The target is the bleomycin resistance protein from Actinomycetes.

Target sequence: MDEEAIPVLRVADAAAAVRWYARLGFAAQWEHRFEPGLPAFVEVARGRVRLFLSEHAGDARPDTLVYLRVTDVDAVAAEFGVRVGEVPWAREVELRDPDGNRLRVGTPSG

Starting nanobody, numbered sequentially along the chain: EVQLVESGGGLVKPGGSLRLSCAASGFTVSKAFMAWFRQAPGKEREFVSAIYFRGITYYADSVKGRFTISRDNAKNSLYLQMNSLRAEDTAVYYCAASLPDDGSSSFRSFKTYWGQGTLVTVSS

Here is the predicted structure of the unmutated complex.
């Protein structure tokens, strides 16, 4: 068994969030609702990187920061129309999803 | 085989309390999405409460502040503590568990299993 850490992000509308995270290369893996109209819980994945998106009140807190290490931050910057910043160890952008969660996305400097 | 067996229903006066239990077998409750639903005579089944992994709970507006869902992983059981009961809470209460369906596609689906129900009657 490979151990993982999977961030859980608070979202108001899982379908809208899935569309937003698709721009960052994530694809929905599964969605759970007990009935139509009840809150959803969704897993999205980009390669081996996974996130949970939760509509449930009191589950994940809003305004969560996640750092994503990716191979090509320039592609991310182009998709979102943002400038790449530079720190001593990486080239990075910071994004906000529709619910205010922050995604800091970086490519290590080699 | 997945089984869910509810117990703890009965007759209670308005303002009273009851605790419902749901004994699960064939799966581990901590690995499922667990919920209580209820069905009053002549009405459609409606959501009452759910507990997801990590203990996150969710409640229908009509029961918030009065009902508490919980689980006991050691006893593999789900509970519903019902306080301040009202006539409108009269219903058959069902335990539900939603488990992964083990599909072979890249998109996982879930199957929901139901107990047979336990009757709660709130009457003077």
């Amino acid at each position: 068994m490979d151990e993982e850490a999977i961030p859980v992000l608070r979202v108001a509308d899982a379908a809208a969030a899935v569309r937003w995270y698709a721009r960052l290369g994530f694809a929905a893996q599964w969605e759970h609702r007990f009935e139509p109209g009840l809150p959803a819980f969704v897993e999205v994945a980009r390669g081996r990187v996974r996130l949970f998106l939760s509509e449930h009140a009191g589950d994940a807190r809003p305004d969560t920061l996640v750092y994503l290490r990716v191979t090509d931050v320039d592609a991310v910057a182009a998709e979102f129309g943002v400038r790449v910043g530079e720190v001593p160890w990486a080239r990075e952008v910071e994004l906000r999803d529709p619910d205010g969660n922050r995604l800091r996305v970086g490519t290590p400097s080699g | 085989e997945v089984q869910l067996v509810e117990s703890g229903g009965g007759l209670v006066k308005p303002g009273g309390s009851l605790r419902l239990s749901c004994a699960a077998s064939g799966f581990t409750v901590s690995k499922a999405f667990m919920a209580w639903f209820r069905q009053a005579p002549g009405k459609e089944r409606e959501f009452v409460s759910a507990i997801y992994f990590r203990g996150i709970t969710y409640y229908a507006d009509s029961v918030k502040g009065r009902f508490t869902i919980s689980r006991d992983n050691a006893k593999n059981s789900l509970y519903l503590q019902m306080n301040s009961l009202r006539a409108e809470d009269t219903a058959v209460y069902y335990c539900a568990a939603s488990l992964p369906d083990d599909g072979s596609s890249s998109f996982r689906s879930f199957k929901t299993y139901w107990g047979q129900g336990t009757l709660v009657t709130v009457s003077s």

All structures and effects described here are computed rather than measured, with each predicted complex judged at its binding interface.

What happens with A to I at position 35 and F to E at position 107 of the binder? Predicted affinity falls, and the starting design remains the reference. There, A35 in CDR1 rests against target F34, while F107 in CDR3 covers target A28, Q29 and W30. The mutant cannot be placed reliably, so crowding by isoleucine and the exchange of a ring for a charge are only possible explanations.

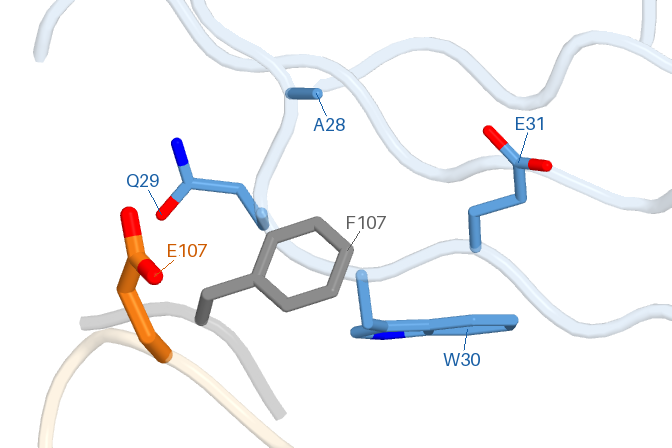
F to E at binder position 107 beside target A28, Q29, W30 and E31, with the old side chain gray, the new one orange and the target's residues blue. Throughout, dashed lines are the polar contacts of just the one model drawn; some don't hold up in repeat predictions, and the text doesn't count them.

What about Y to L at position 58, in CDR2? This mutant scores above the start and becomes the reference. The tyrosine lay against target P39, whereas the leucine meets target F41 in a shifted pose. Binder Y52 also reaches F41, and binder R54 gains a salt bridge to target E4, though contacts with target H56 and D59 are lost. The smaller side chain may let the loop settle around the ring of F41.

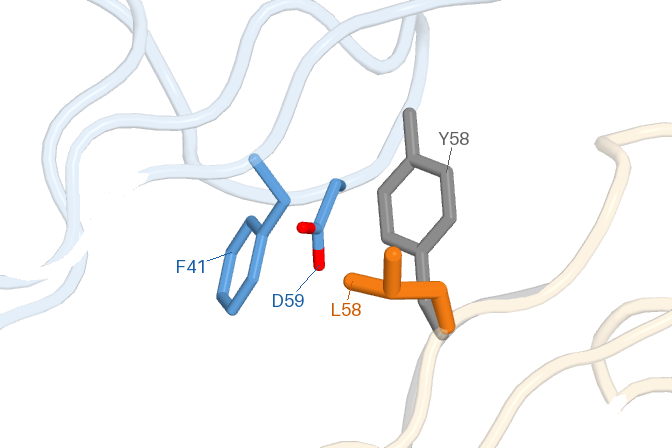
Y to L at position 58 near target F41 and D59, with the old binder laid onto the new pose.

How do R to Y at position 54 and I to S at position 56 fare? Computed binding goes down. Binder R54 formed salt bridges with target E4 and E43, and binder I56 touched target F41 and F52. After another shift in pose, the tyrosine meets F41 and the serine meets target D59. These new CDR2 contacts apparently do not repay what is given up.

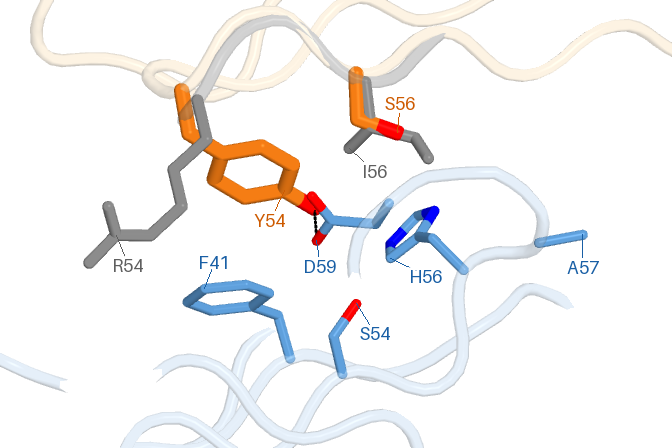
R to Y at position 54 and I to S at position 56 near target F41, H56 and D59, with the old binder laid onto the new pose.

What follows from Y to M at position 52 with R to K at position 54? The result is a large predicted loss. In the reference, binder Y52 touches target W30, H32, F34 and F41 and hydrogen-bonds to H32. Methionine has neither ring nor hydroxyl, and lysine may not reproduce arginine's salt bridges. With no dependable structure for the mutant, either could be responsible.

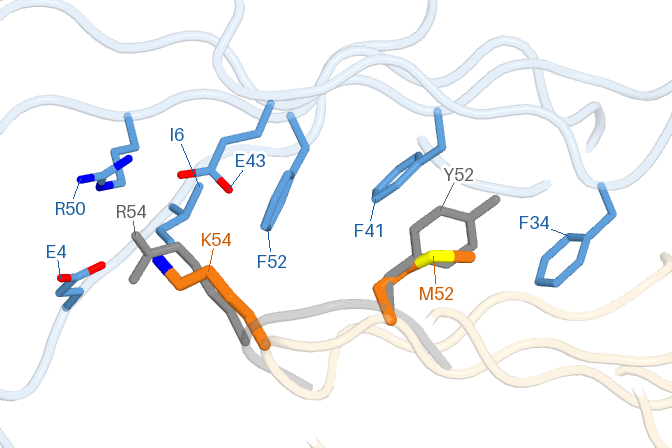
Y to M at position 52 and R to K at position 54 near target E4, F34, F41 and E43, with the mutant laid onto the earlier pose.

And A to V at position 35 with S to T at position 98? This pair scores far below the reference. Both original residues touch target F34, and S98, in CDR3, also hydrogen-bonds to target H32. The replacements branch close to the backbone, which could crowd this spot, but the mutant's placement is too uncertain to tell.

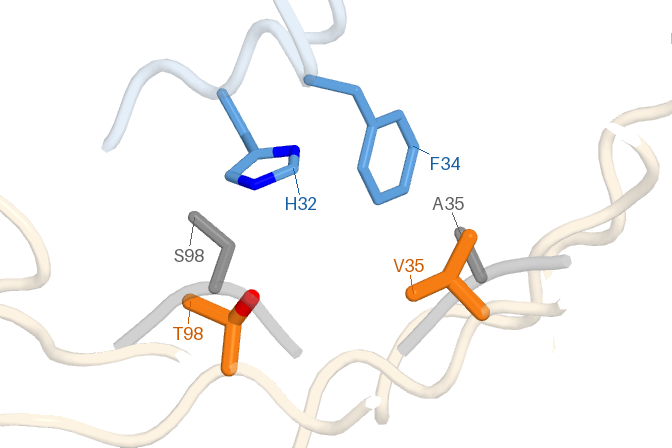
A to V at position 35 and S to T at position 98 beside target H32 and F34.

What does R to L at position 54 do alongside I to S at position 56? Predicted affinity rises sharply, and both replacements enter the reference. The pose shifts, bringing L54 against the hydrophobic target residues V8 and F41. Binder S56 hydrogen-bonds to target D59 and to the backbone of target G58 and D59, while binder Y52 trades its hydrogen bond with target H32 for one with the backbone of target P39. Arginine's salt bridges go, but so does its proximity to the like-charged target R50.

The earlier mutant with Y54 and S56 differs from this one only at position 54, so leucine is clearly favored over tyrosine there, perhaps because it fits more closely against V8. The serine's own contribution is not isolated.

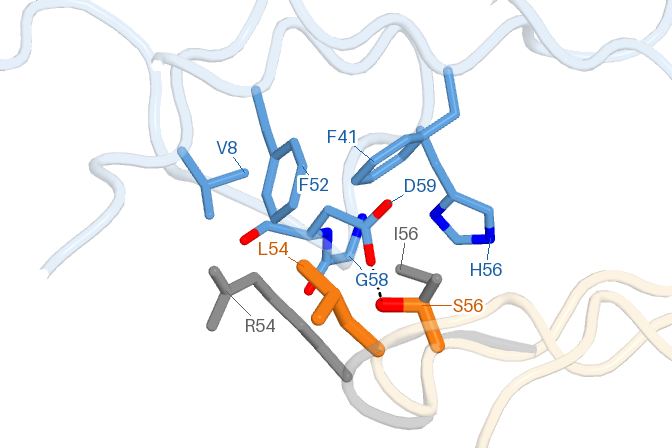
R to L at position 54 and I to S at position 56 near target V8, F41, G58 and D59, with the old binder laid onto the new pose.

What comes of F to H at position 33 and F to L at position 110? Together they are expected to hurt badly. Binder F33, in CDR1, sits among target W30, H32, F34 and F41, and histidine no longer reaches W30. In CDR3, L110 keeps the phenylalanine's contacts with W30 and H32 and makes a backbone hydrogen bond to target E31. Binder Y52, however, loses its hold on target P39. This aromatic patch may prefer large nonpolar rings, although the two effects cannot be separated.

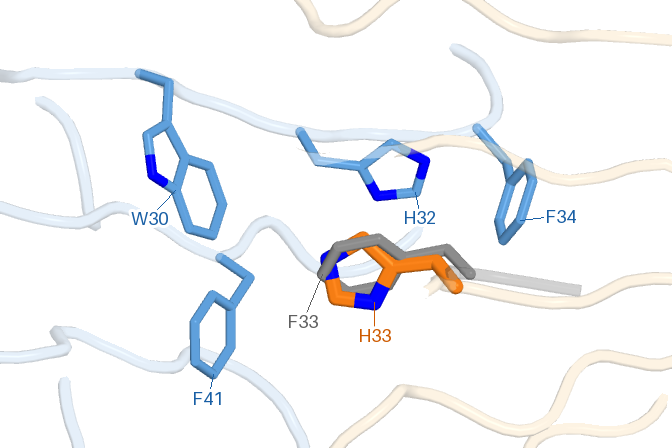
F to H at position 33 among target W30, H32, F34 and F41.

How does CDR3 respond to S to P at position 106 and F to V at position 107? Computed binding is about level, and the reference stays. Serine and proline both only graze target A28 and Q29. Valine gives up the phenylalanine's contact with Q29 but still meets target A28 and W30, suggesting that a smaller hydrophobic group can serve here.

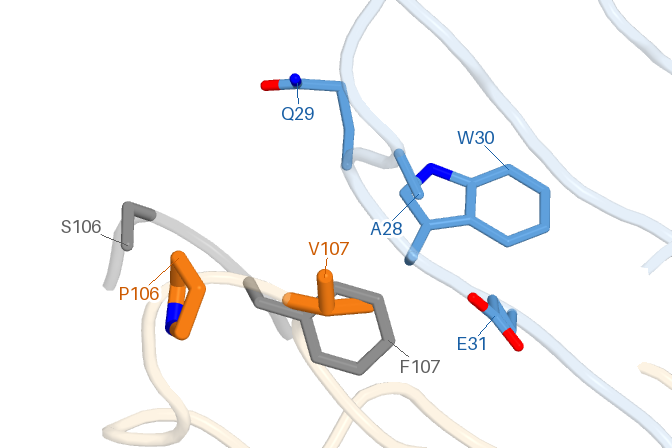
S to P at position 106 and F to V at position 107 beside target A28, Q29 and W30.

What about L to W at position 54 with L to T at position 58? Predicted affinity falls steeply. In the reference, L54 meets target V8 and F41, and L58 now lies against target P39. Tryptophan may be too bulky and threonine too short and polar, but the prediction offers no trustworthy arrangement in which to check.

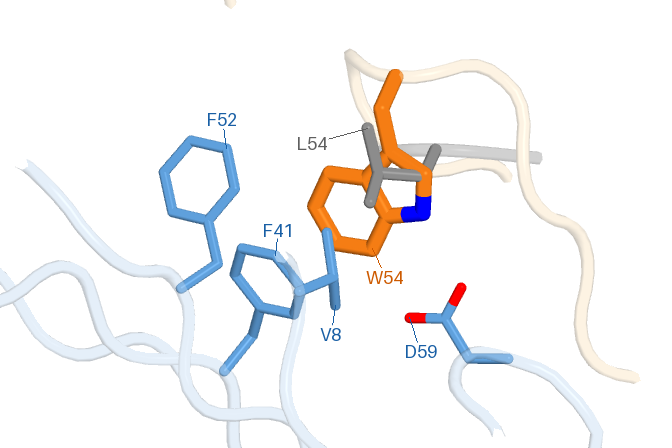
L to W at position 54 near target V8, F41, F52 and D59.

Where do S to H at position 98 and P to L at position 100 lead? They bring a predicted gain, and this mutant takes over as the reference. Like serine, H98 hydrogen-bonds to target H32 and touches target F34. P100 had no consistent partner, but L100 reaches target W30. Elsewhere, binder L58 picks up target L38, and binder F37 leaves F34. Covering more of the tryptophan with a nonpolar side chain is a plausible benefit, though neither CDR3 replacement is tested alone.

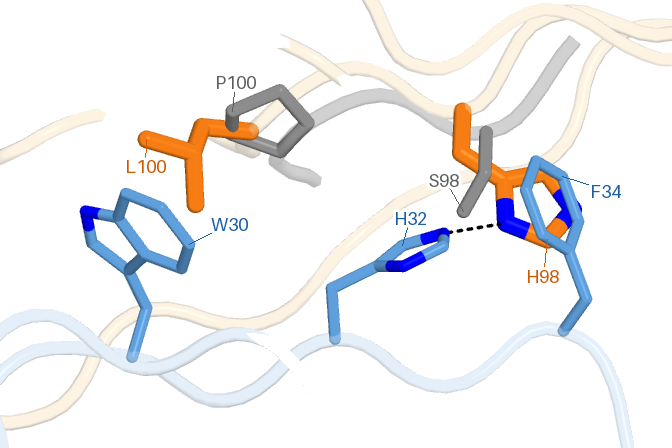
S to H at position 98 and P to L at position 100 beside target W30, H32 and F34.

How does L to Y at position 54 combine with L to V at position 58? The mutant scores far below the reference. Tyrosine keeps target F41 but loses target V8, while valine keeps target P39 and exchanges target L38 for H56. Binder S56 also loses its hydrogen bond to the backbone of target G58. The leucines may help seat CDR2 so that its polar contacts line up.

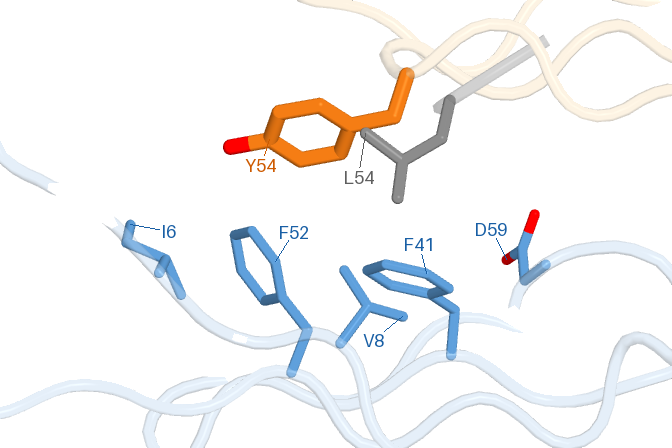
L to Y at position 54 near target I6, V8, F41 and F52.

What is the effect of H to D at position 98 with S to P at position 106? Predicted affinity is essentially unchanged, so the reference is kept. Aspartate preserves the hydrogen bond to target H32 and the contact with target F34, and position 106 stays at the fringe, just brushing target Q29. Histidine itself therefore seems dispensable, which hints that L100 mattered more when the two arrived together.

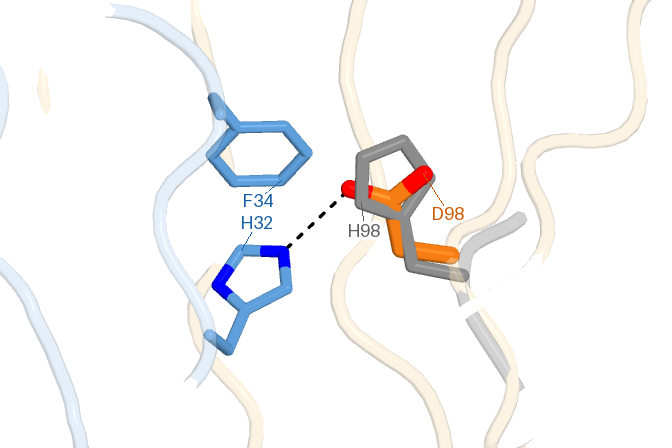
H to D at position 98 beside target H32 and F34.

What if L to R at position 54 and H to S at position 98 restore two starting residues? Computed binding goes down sharply. Arginine leaves target V8 and F41 without finding a stable partner, and binder Y52 loses its hydrogen bond to target P39. Serine still bonds to target H32 but no longer touches target F34. Since S98 served in earlier references, the lost hydrophobic contact at 54 is the likelier cause.

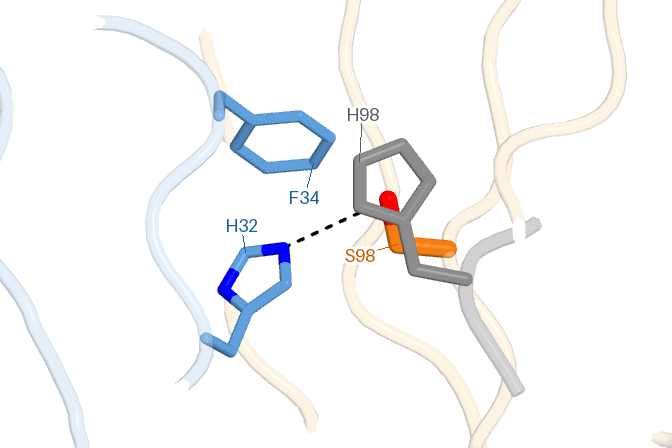
H to S at position 98 beside target H32 and F34.

How do F to Y at position 33 and L to I at position 58 compare with the reference? They give a large predicted loss. Isoleucine retains the leucine's contacts with target L38 and P39, while tyrosine keeps target W30, H32 and F34 but loses F41. Binder Y52, F53 and L54 also part from target P39, F52 and V8, respectively. An added hydroxyl or a relocated branch may be enough to unsettle CDR2.

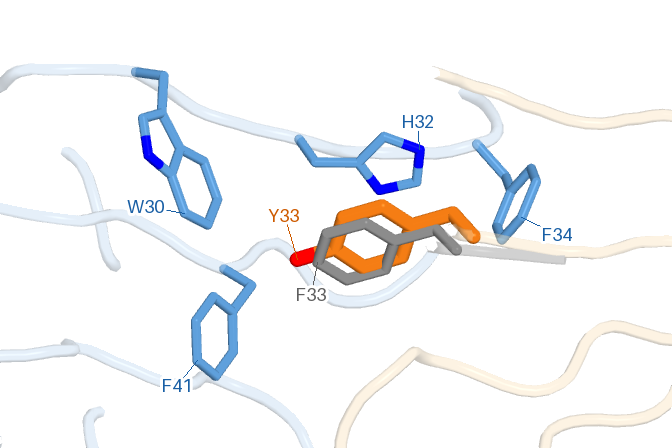
F to Y at position 33 among target W30, H32, F34 and F41.

And L to K at position 54 with S to Y at position 106? This combination is expected to hurt considerably. Lysine makes no lasting contact where leucine met target V8 and F41, and binder S56 loses its bond to the backbone of target G58. Y106 is as peripheral as the serine was, skimming target A27 and Q29. That points toward a charge being poorly suited to the hydrophobic site at 54.

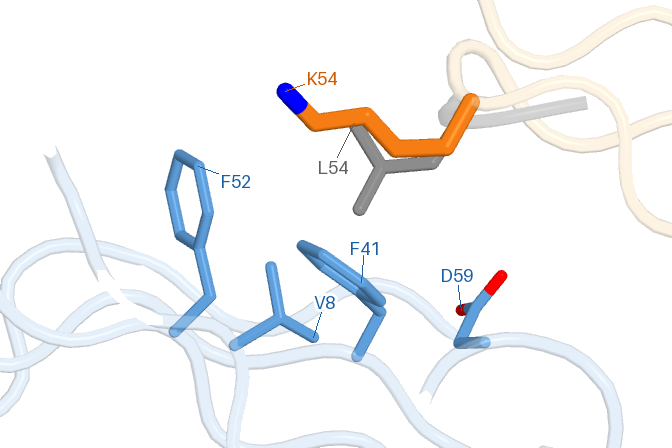
L to K at position 54 near target V8, F41, F52 and D59.

What happens with A to T at position 35 and S to Q at position 106? Predicted affinity falls. Threonine touches target F34 as alanine did, and glutamine only grazes target Q29. In CDR2, Y52 gains target F41 but loses contact with target P39, and S56 loses target H56 and its bond to target G58. Extra bulk at 35 may nudge the binder out of position, consistent with the isoleucine and valine mutants, though each also carried a second replacement.

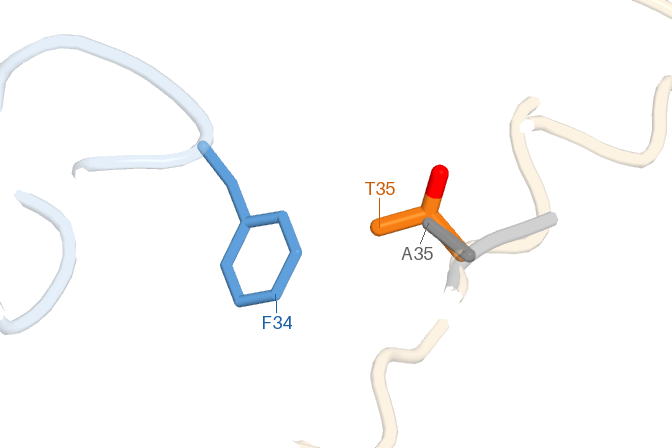
A to T at position 35 beside target F34.

The best design overall scores far above the start. It carries R to L at position 54, I to S at position 56, Y to L at position 58, S to H at position 98 and P to L at position 100, and its interface is predicted with confidence.

Final sequence: EVQLVESGGGLVKPGGSLRLSCAASGFTVSKAFMAWFRQAPGKEREFVSAIYFLGSTLYADSVKGRFTISRDNAKNSLYLQMNSLRAEDTAVYYCAAHLLDDGSSSFRSFKTYWGQGTLVTVSS

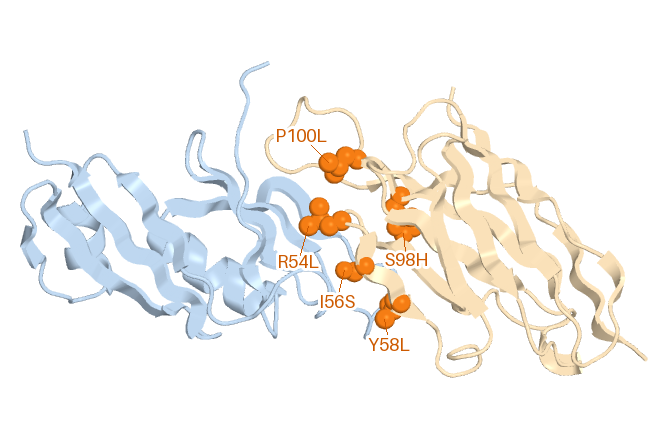
The whole final complex, with the target pale blue, the binder pale orange and the side chains that differ from the start as orange spheres.

The predictions favor a binder that covers the target's W30, H32, F34 and F41 with closely fitting, mostly nonpolar side chains. Binder F33 touches all four, supported by a small A35 against F34 and by L100 and F110 against W30. In CDR2, they favor leucine at 54 against target V8 and F41, and leucine at 58 against target L38 and P39. Polar groups belong where they have partners: binder Y52 with the backbone of P39, binder S56 with target G58 and D59, and histidine or aspartate at 98 with target H32. Position 106 appears permissive, and 107 accepts valine as well as phenylalanine.

The choices to avoid, inferred mostly from paired replacements, are charged or aromatic residues at 54, side chains that branch next to the backbone at 35 or 58, more polar rings at 33, and removal of the tyrosine at 52.